Substitutions in a minibinder against RimI

The target is RimI from Sphingobacteriaceae, an enzyme that acetylates ribosomal protein S18. Its binding site here spans helices and strands, mixing aromatic and methionine side chains with polar and charged ones.

Target sequence: MEIVNATADDIPVIHELAEKIWWPTYRPILSDEQISFMLKNMYSEDALLQQIQSGMKFILVKRENHNVAFAGYSKENEAVLKIHKIYVLPSEQGKGTGKNLIEYLTSIARELSIPQVELNVNRANPALGFYEKMGFEIAETVDIPYHQFVLNDYVMRKKLS

Starting binder, 63 residues in three helices: MDLDNMTSEELREELMEQLEYIKKHGSSREIRKKVLEIIEKIKDKDKELVDYGWDIVIQWYQI

Here is the predicted structure of the unmutated complex.
Amino acid sequence: MEIVNATADDIPVIHELAEKIWWPTYRPILSDEQISFMLKNMYSEDALLQQIQSGMKFILVKRENHNVAFAGYSKENEAVLKIHKIYVLPSEQGKGTGKNLIEYLTSIARELSIPQVELNVNRANPALGFYEKMGFEIAETVDIPYHQFVLNDYVMRKKLS
Amino acid sequence: MDLDNMTSEELREELMEQLEYIKKHGSSREIRKKVLEIIEKIKDKDKELVDYGWDIVIQWYQI
């Protein structure tokens, strides 16, 4: 398993991974309308290019020449590194890939002397237990309006020692 | 910032300034909250700008 920095050349790969991961991840908890709308507006190649140009950092996970996961992060402030995106193919489940990604992002925060990592997770997403096991705690409950939709999230934070 | 005392035109100008900042430098929690607060105040008055603002800020919220 290899984790590499992504560049704009990797945008088609990230777009394809998002399409493959979002549907099985969110169909149990979001409408098909919302999934389709958000994939288009956030994971089109043009949207991904804008995110990279705005300074969001992306990473890819490779296993045996296959791209199997990606993450996007940025320095939120001197105290917080924010994981904006973290997605693992369903076929990769049970191999410790999510844990390895969190540990890799944690190491980046430590290298930058940032004492906390933060993420948002939909309150109905079963990944909540995984993040708690990884040392994240629920810090806030938020409802974020987005067009006709509302994102019903927890903000979760992990303090680094 | 005193958003409650701003005119609709001042709110539009402030929103555009914050969105341009995000496009160039990325966002912060404070900037995202300010953007969403402005959007709530003008969402019935300027649909195109509100939709644009939502689409910029959402890129920085979800996992």
């Amino acid at each position: 398993m290899e984790i590499v920095n992504a560049t704009a050349d990797d945008i088609p790969v990230i777009h394809e991974l998002a399409e493959k991961i979002w549907w099985p991840t969110y169909r149990p908890i979001l409408s098909d309308e919302q999934i389709s709308f958000m994939l288009k507006n956030m994971y089109s190649e043009d949207a991904l290019l804008q995110q990279i140009q705005s300074g969001m950092k992306f990473i890819l996970v490779k296993r045996e020449n296959h791209n199997v996961a990606f993450a996007g992060y940025s320095k939120e402030n001197e105290a917080v590194l924010k994981i904006h995106k973290i997605y693992v193919l369903p076929s990769e489940q049970g191999k410790g890939t999510g844990k390895n990604l969190i540990e890799y992002l944690t190491s980046i925060a430590r290298e930058l002397s940032i004492p906390q990592v933060e993420l948002n997770v939909n309150r109905a997403n079963p990944a909540l237990g995984f993040y708690e096991k990884m040392g994240f705690e629920i810090a806030e409950t938020v409802d974020i309006p987005y067009h006709q939709f509302v994102l019903n999230d927890y903000v979760m934070r992990k303090k680094l020692s | 910032m005193d958003l409650d005392n701003m005119t609709s035109e001042e709110l539009r100008e402030e929103l555009m300034e914050q969105l341009e900042y995000i496009k160039k430098h990325g966002s912060s929690r404070e900037i995202r909250k300010k953007v969403l607060e402005i959007i709530e105040k003008i969402k019935d008055k300027d649909k195109e700008l509100v939709d644009y603002g939502w689409d910029i800020v959402i890129q920085w919220y979800q996992i």

All structures and binding effects below are model predictions, not experimental findings. Each variant is built on the running best, initially the starting binder, and compared with it.

M16R/I63Y is predicted to boost binding. Position 16, in helix 1, has no steady target contact with either side chain. At the binder's C-terminus, Ile63 made only backbone hydrogen bonds, to the target's Tyr26 and Tyr87. Tyr63 instead packs against the target's Trp22, Tyr26, Met38, Met42 and Leu151, hydrogen-bonds to Asn122 and Asp153, and anchors its backbone to Tyr43, His84 and Lys85. A ring with a polar tip plausibly suits this greasy pocket with polar partners, though neither substitution is tested alone. Both carry forward in the new running best.

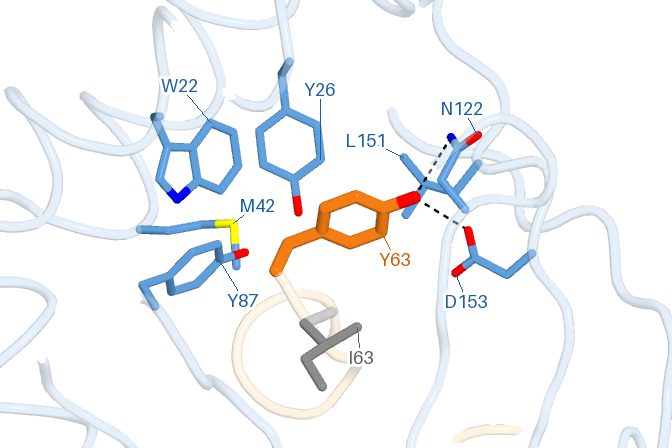
I63Y near the target's Trp22, Tyr26, Met42 and Asp153, with the old side chain gray, the new one orange and target residues blue. Dashes in these pictures mark polar contacts in a single prediction; the discussion ignores those that don't recur across predictions.

K23L/Q59L is predicted to be neutral and is not kept. In helix 1, Leu23 packs on the target's Gln50 as lysine did. In helix 3, Leu59 gives up glutamine's hydrogen bonds to the target's Asn41 and Gln51 but still rests against Met42 and Gln51, suggesting that packing is enough there.

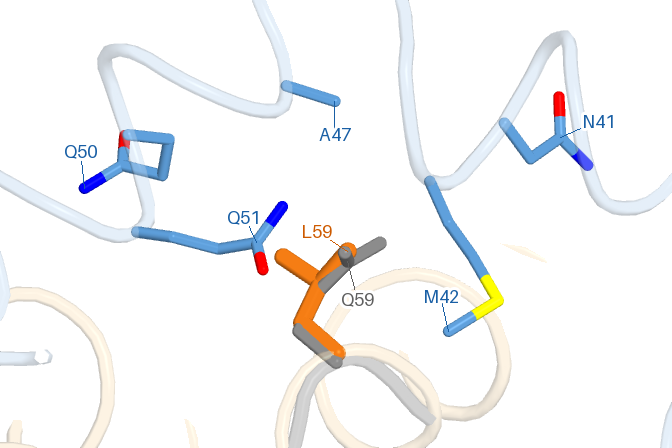
Q59L beside the target's Asn41, Met42 and Gln51.

S27R/R32W is predicted to be severely damaging, and no reliable binding pose emerges. The loop residue Ser27 only grazed the target's Glu76, whereas Arg32 in helix 2 formed a salt bridge with it. Losing that pairing or adding bulk could be responsible.

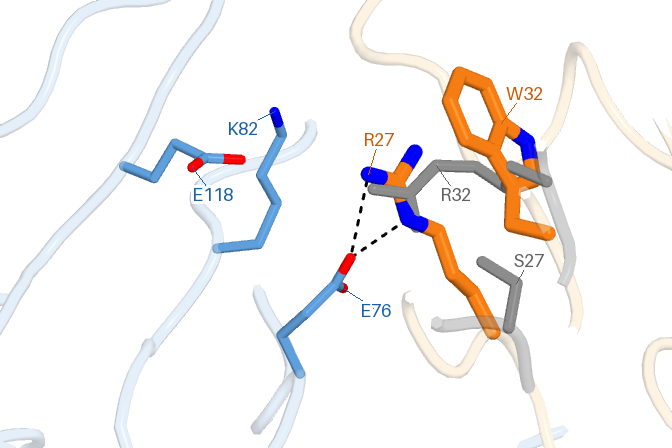
S27R/R32W with the target's Glu76, Lys82 and Glu118.

For G26L/W54Y, the predicted effect is strongly negative. Leu26, in a loop, retains glycine's backbone hydrogen bond to the target's Ser54 and adds packing on Gly55. In helix 3, Tyr54 still touches the target's Tyr146 and His147 but loses tryptophan's packing and hydrogen bond at Pro145. That loss may matter, as may leucine's more restricted backbone.

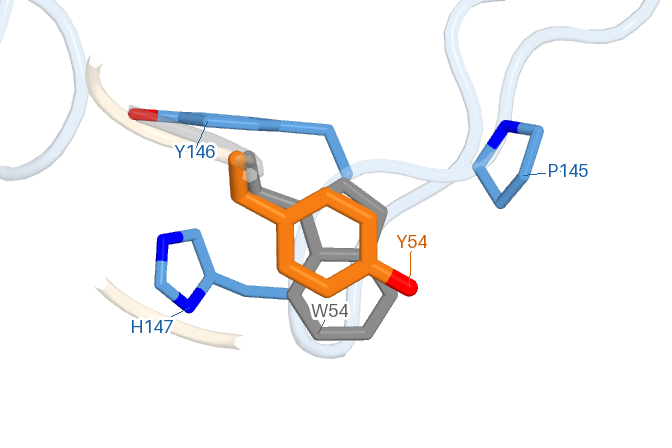
W54Y against the target's Pro145, Tyr146 and His147.

Q59L/Q62G is predicted to be advantageous. Leu59 again packs on the target's Met42 and Gln51. In the binder's tail, Gln62 lay against the target's His84 and Asn120, hydrogen-bonding to the latter's backbone, while glycine hardly reaches either. The contacts do not explain the gain. Since Q59L was part of a neutral pair, one possibility is that glycine's flexibility helps seat Tyr63. Both substitutions join the running best.

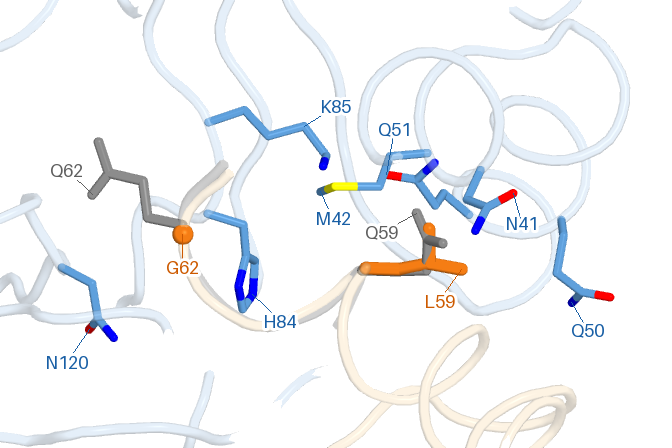
Q59L/Q62G among the target's Met42, Gln51, His84 and Asn120.

K23L/D51N is predicted to be tolerated, leaving the running best unchanged. Leu23 preserves the backbone hydrogen bonds to the target's Gln50 and Ser54. Asn51, in helix 3, packs on and hydrogen-bonds to the target's His147 just as aspartate did, so neither charge appears essential.

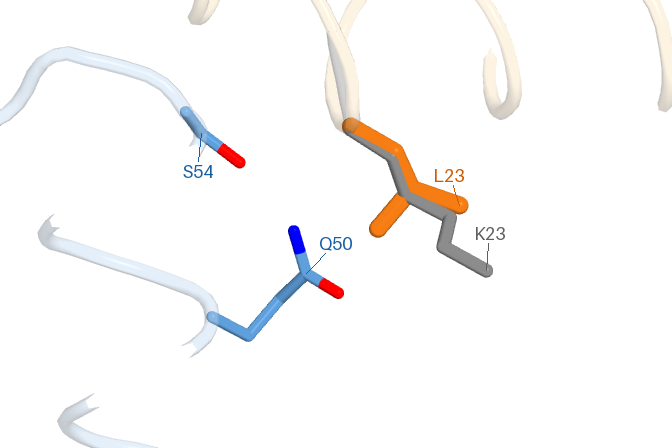
K23L next to the target's Gln50 and Ser54.

G62A/Y63R is predicted to diminish binding. Ala62 adds packing on the target's His84 and Asn120. Arg63 forms a salt bridge with the target's Asp153 but loses tyrosine's contacts with Tyr26 and Asn122. The charge pair may be a poor exchange for a ring, or alanine may constrain the tail.

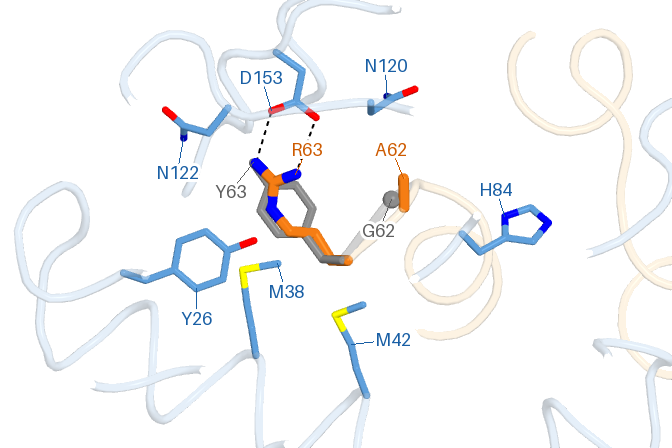
G62A/Y63R with the target's Tyr26, His84, Asn122 and Asp153.

With D51N/Y61I, the predicted effect is negligible, and neither substitution is retained. Asn51 again holds the target's His147, and Ile61 in the tail packs on the target's Ile144 as tyrosine did. This hydrophobic contact seems not to need a ring.

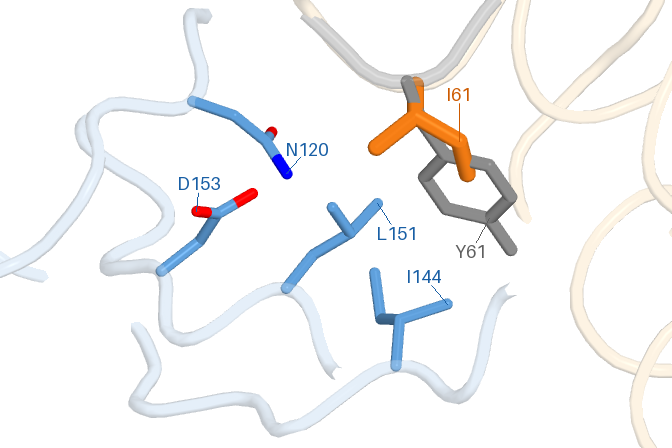
Y61I near the target's Ile144 and Leu151.

K23R/R29K is level with the running best by the score, so it is set aside. Arg23 adds a hydrogen bond to the target's Gln50. In helix 2, Lys29 keeps arginine's salt bridge to the target's Glu140 and stays near the like-charged Arg157. Either positive side chain appears to serve.

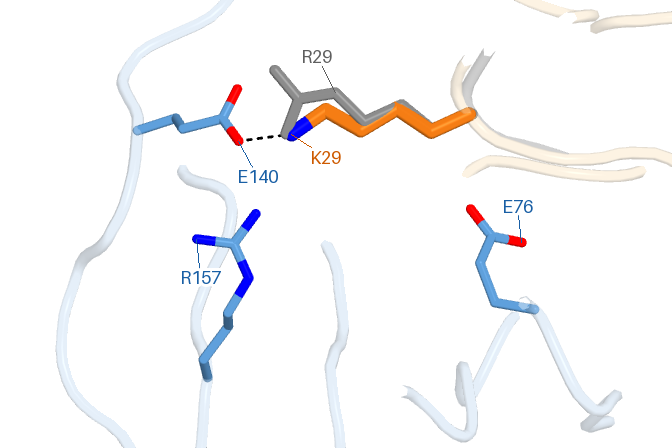
R29K with the target's Glu76, Glu140 and Arg157.

G26D/Y61M is predicted to be deleterious. Asp26 keeps the backbone bond to the target's Ser54, but the binder's Ile22 loses its own bond to that residue. Met61 still packs on the target's Ile144 and gains a backbone bond to Asn120. Both replacements of Gly26 belong to inferior variants, hinting that this loop prefers glycine.

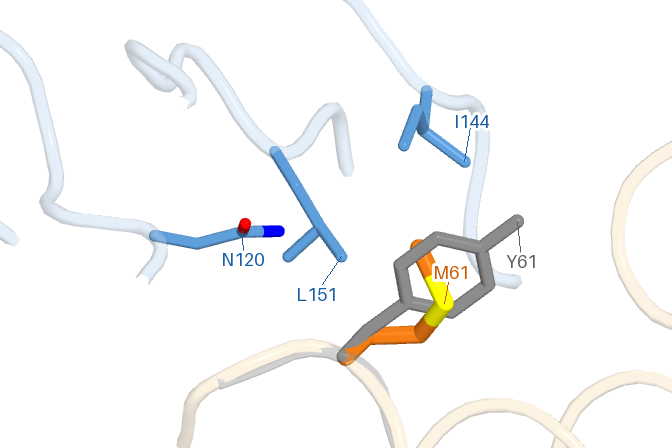
Y61M beside the target's Asn120, Ile144 and Leu151.

G62P/Y63I is predicted to diminish binding sharply. Pro62, like glycine, makes little contact. Ile63 packs only on the target's Trp22 and Met38, and all the hydrogen bonds Tyr63 made disappear. A rigid proline and a shorter, nonpolar side chain may both keep the tail from settling into its pocket.

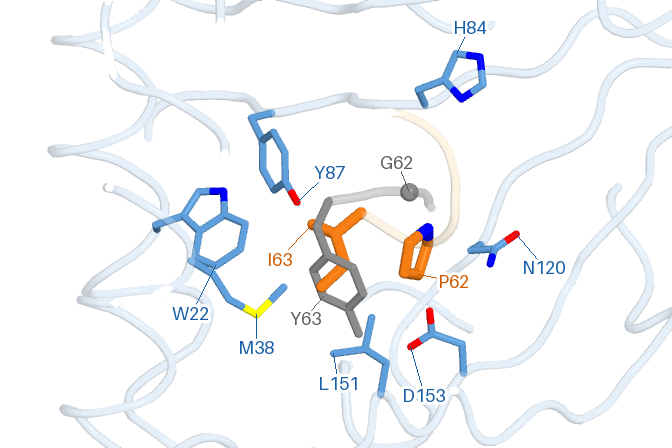
G62P/Y63I among the target's Trp22, Met38, Asn120 and Asp153.

K23D/W60T is far inferior by the score, and the binder cannot be placed with confidence. Trp60, at the end of helix 3, packed on the target's Ser54, Met56 and His84, a surface that threonine is probably too small to cover. Position 23 has accepted leucine and arginine, but a negative charge beside the target's Gln50 could also contribute.

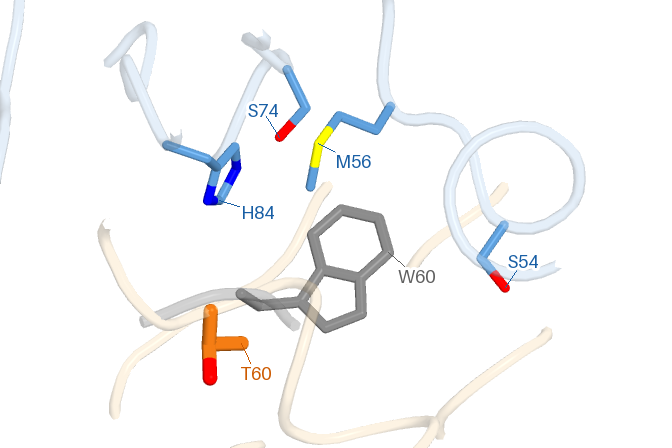
W60T with the target's Ser54, Met56 and His84.

For S28Y/Y63E, the predicted effect is heavily negative, with no dependable pose. The loop residue Ser28 merely brushed the target's Glu76. Glutamate at 63 would bring a negative charge into a largely hydrophobic pocket beside the target's Asp153, a likely penalty, although the bulk of Tyr28 cannot be excluded.

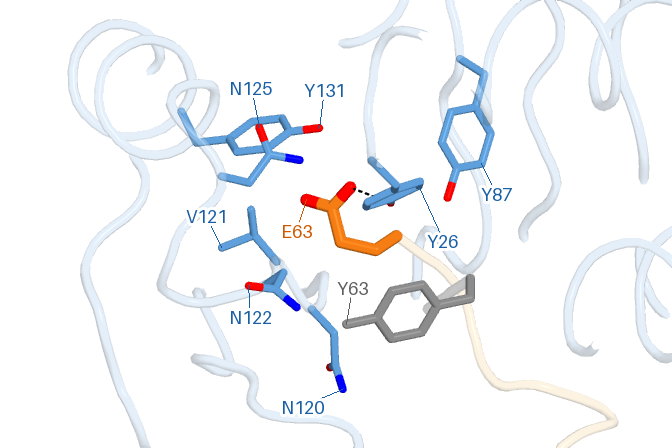
Y63E near the target's Tyr26, Tyr87 and Asn122.

I58D/Y63F is predicted to be highly deleterious, again leaving the binder's placement uncertain. Ile58, in helix 3, packed among the target's Met38, Met42, Tyr146 and Leu151, where burying aspartate should be costly. Phenylalanine lacks the hydroxyl that can bond to the target's Asn122 and Asp153, but this pair cannot reveal what the hydroxyl alone is worth.

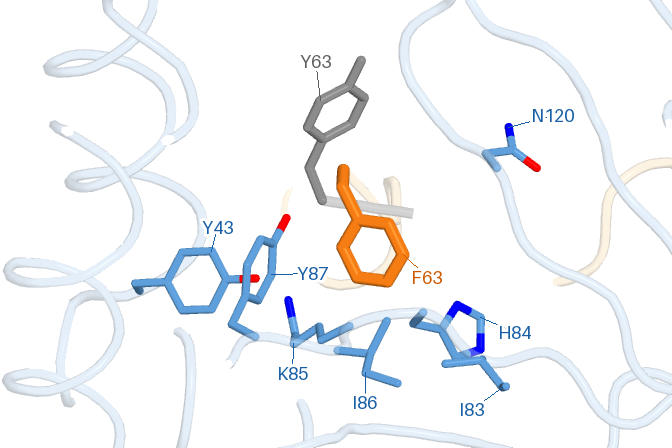
Y63F with the target's Tyr43, His84, Lys85 and Tyr87.

I58L/Y63S is predicted to be damaging. Leu58 keeps most of isoleucine's packing but loses the target's Leu151. Ser63 still touches the target's Trp22 and Met42, yet no longer reaches Tyr26, Met38, Leu151, Asn122 or Asp153. A hydroxyl without the ring probably leaves the pocket underfilled.

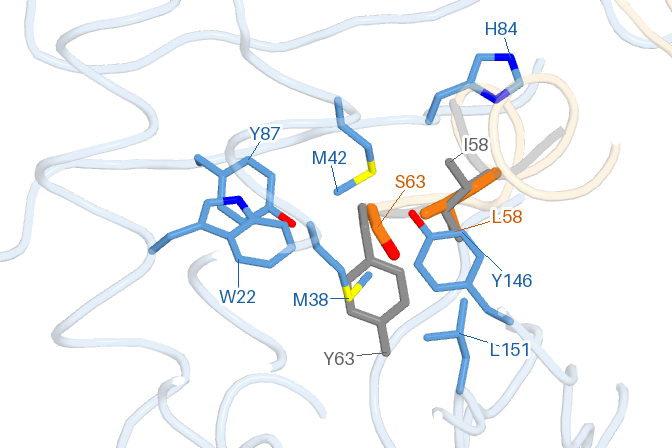
I58L/Y63S among the target's Trp22, Met38, Met42 and Leu151.

R32H/I58F is inferior by the score. His32 makes no steady contact, giving up the salt bridge to the target's Glu76. Phe58 stays on the target's Tyr146 and Leu151 but trades Met38 and Met42 for Ile144, suggesting that the ring fits poorly against the methionines. Either change could account for the decline.

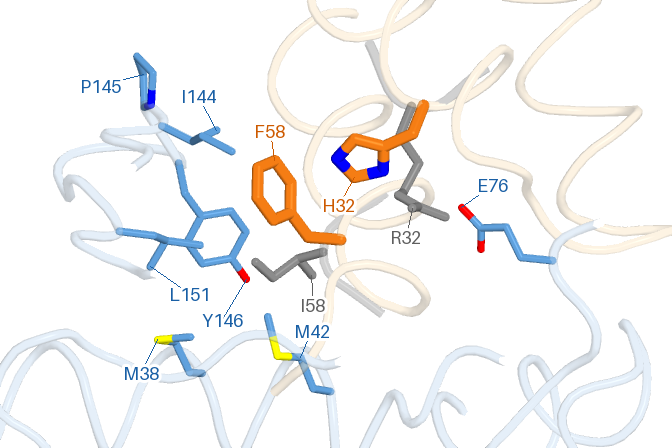
R32H/I58F with the target's Met38, Met42, Glu76 and Ile144.

K24R/L36F is predicted to be neutral and is not adopted. Position 24, in helix 1, only skims the target's Ser54 with either side chain. Phe36, in helix 2, packs on the target's Ile144 as leucine did. Nearby, the binder's Tyr61 gains contacts while Ile22 and Lys23 lose some, with no apparent net benefit.

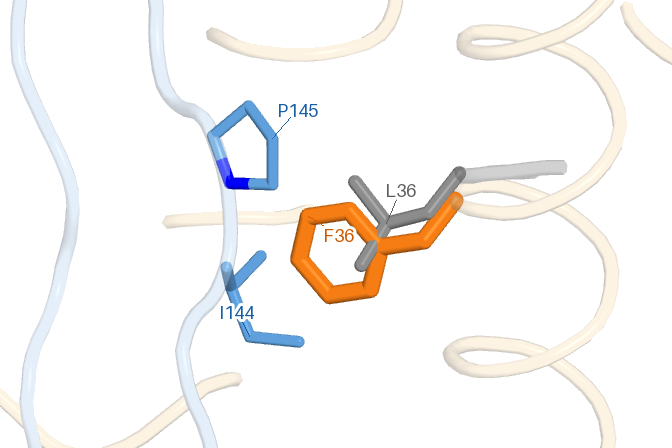
L36F next to the target's Ile144 and Pro145.

The best design overall carries M16R/Q59L/Q62G/I63Y. It is predicted to bind better than the starting binder, with a confidently modelled interface.

Final sequence: MDLDNMTSEELREELREQLEYIKKHGSSREIRKKVLEIIEKIKDKDKELVDYGWDIVILWYGY

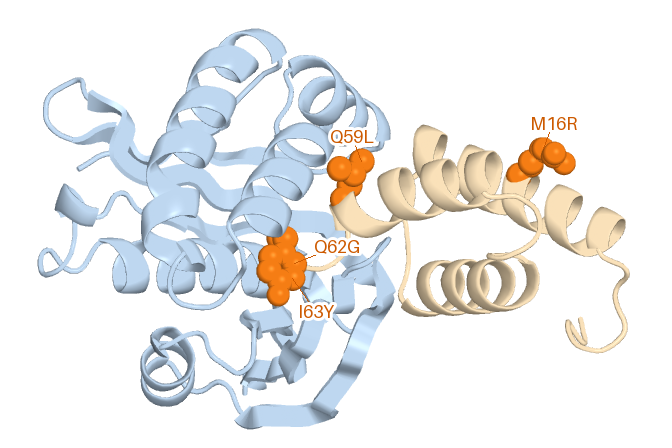
The final complex, with the target pale blue, the binder pale orange and side chains that differ from the start as orange spheres.

Against this target, the predictions favor an interface carried by helix 3 and the tail. They favor tyrosine at binder position 63, packing among the target's Trp22, Tyr26, Met38 and Met42 while bonding to Asn122 and Asp153, preceded by a flexible glycine. They also favor isoleucine at 58 against those methionines, tryptophan at 54 on the target's Pro145 to His147, and tryptophan at 60 on Met56 and His84. Further out, the binder's Gly26 holds the target's Ser54 through its backbone, while Arg32 and a positive side chain at 29 pair with the target's Glu76 and Glu140.

Binder positions 23, 24, 36, 51, 59 and 61 appear to allow some variation. The predictions disfavor acidic residues in the hydrophobic pockets, smaller replacements for the tryptophans or Tyr63, larger residues in place of either glycine, and loss of Arg32. Because the substitutions come in pairs, each single-position preference remains an inference.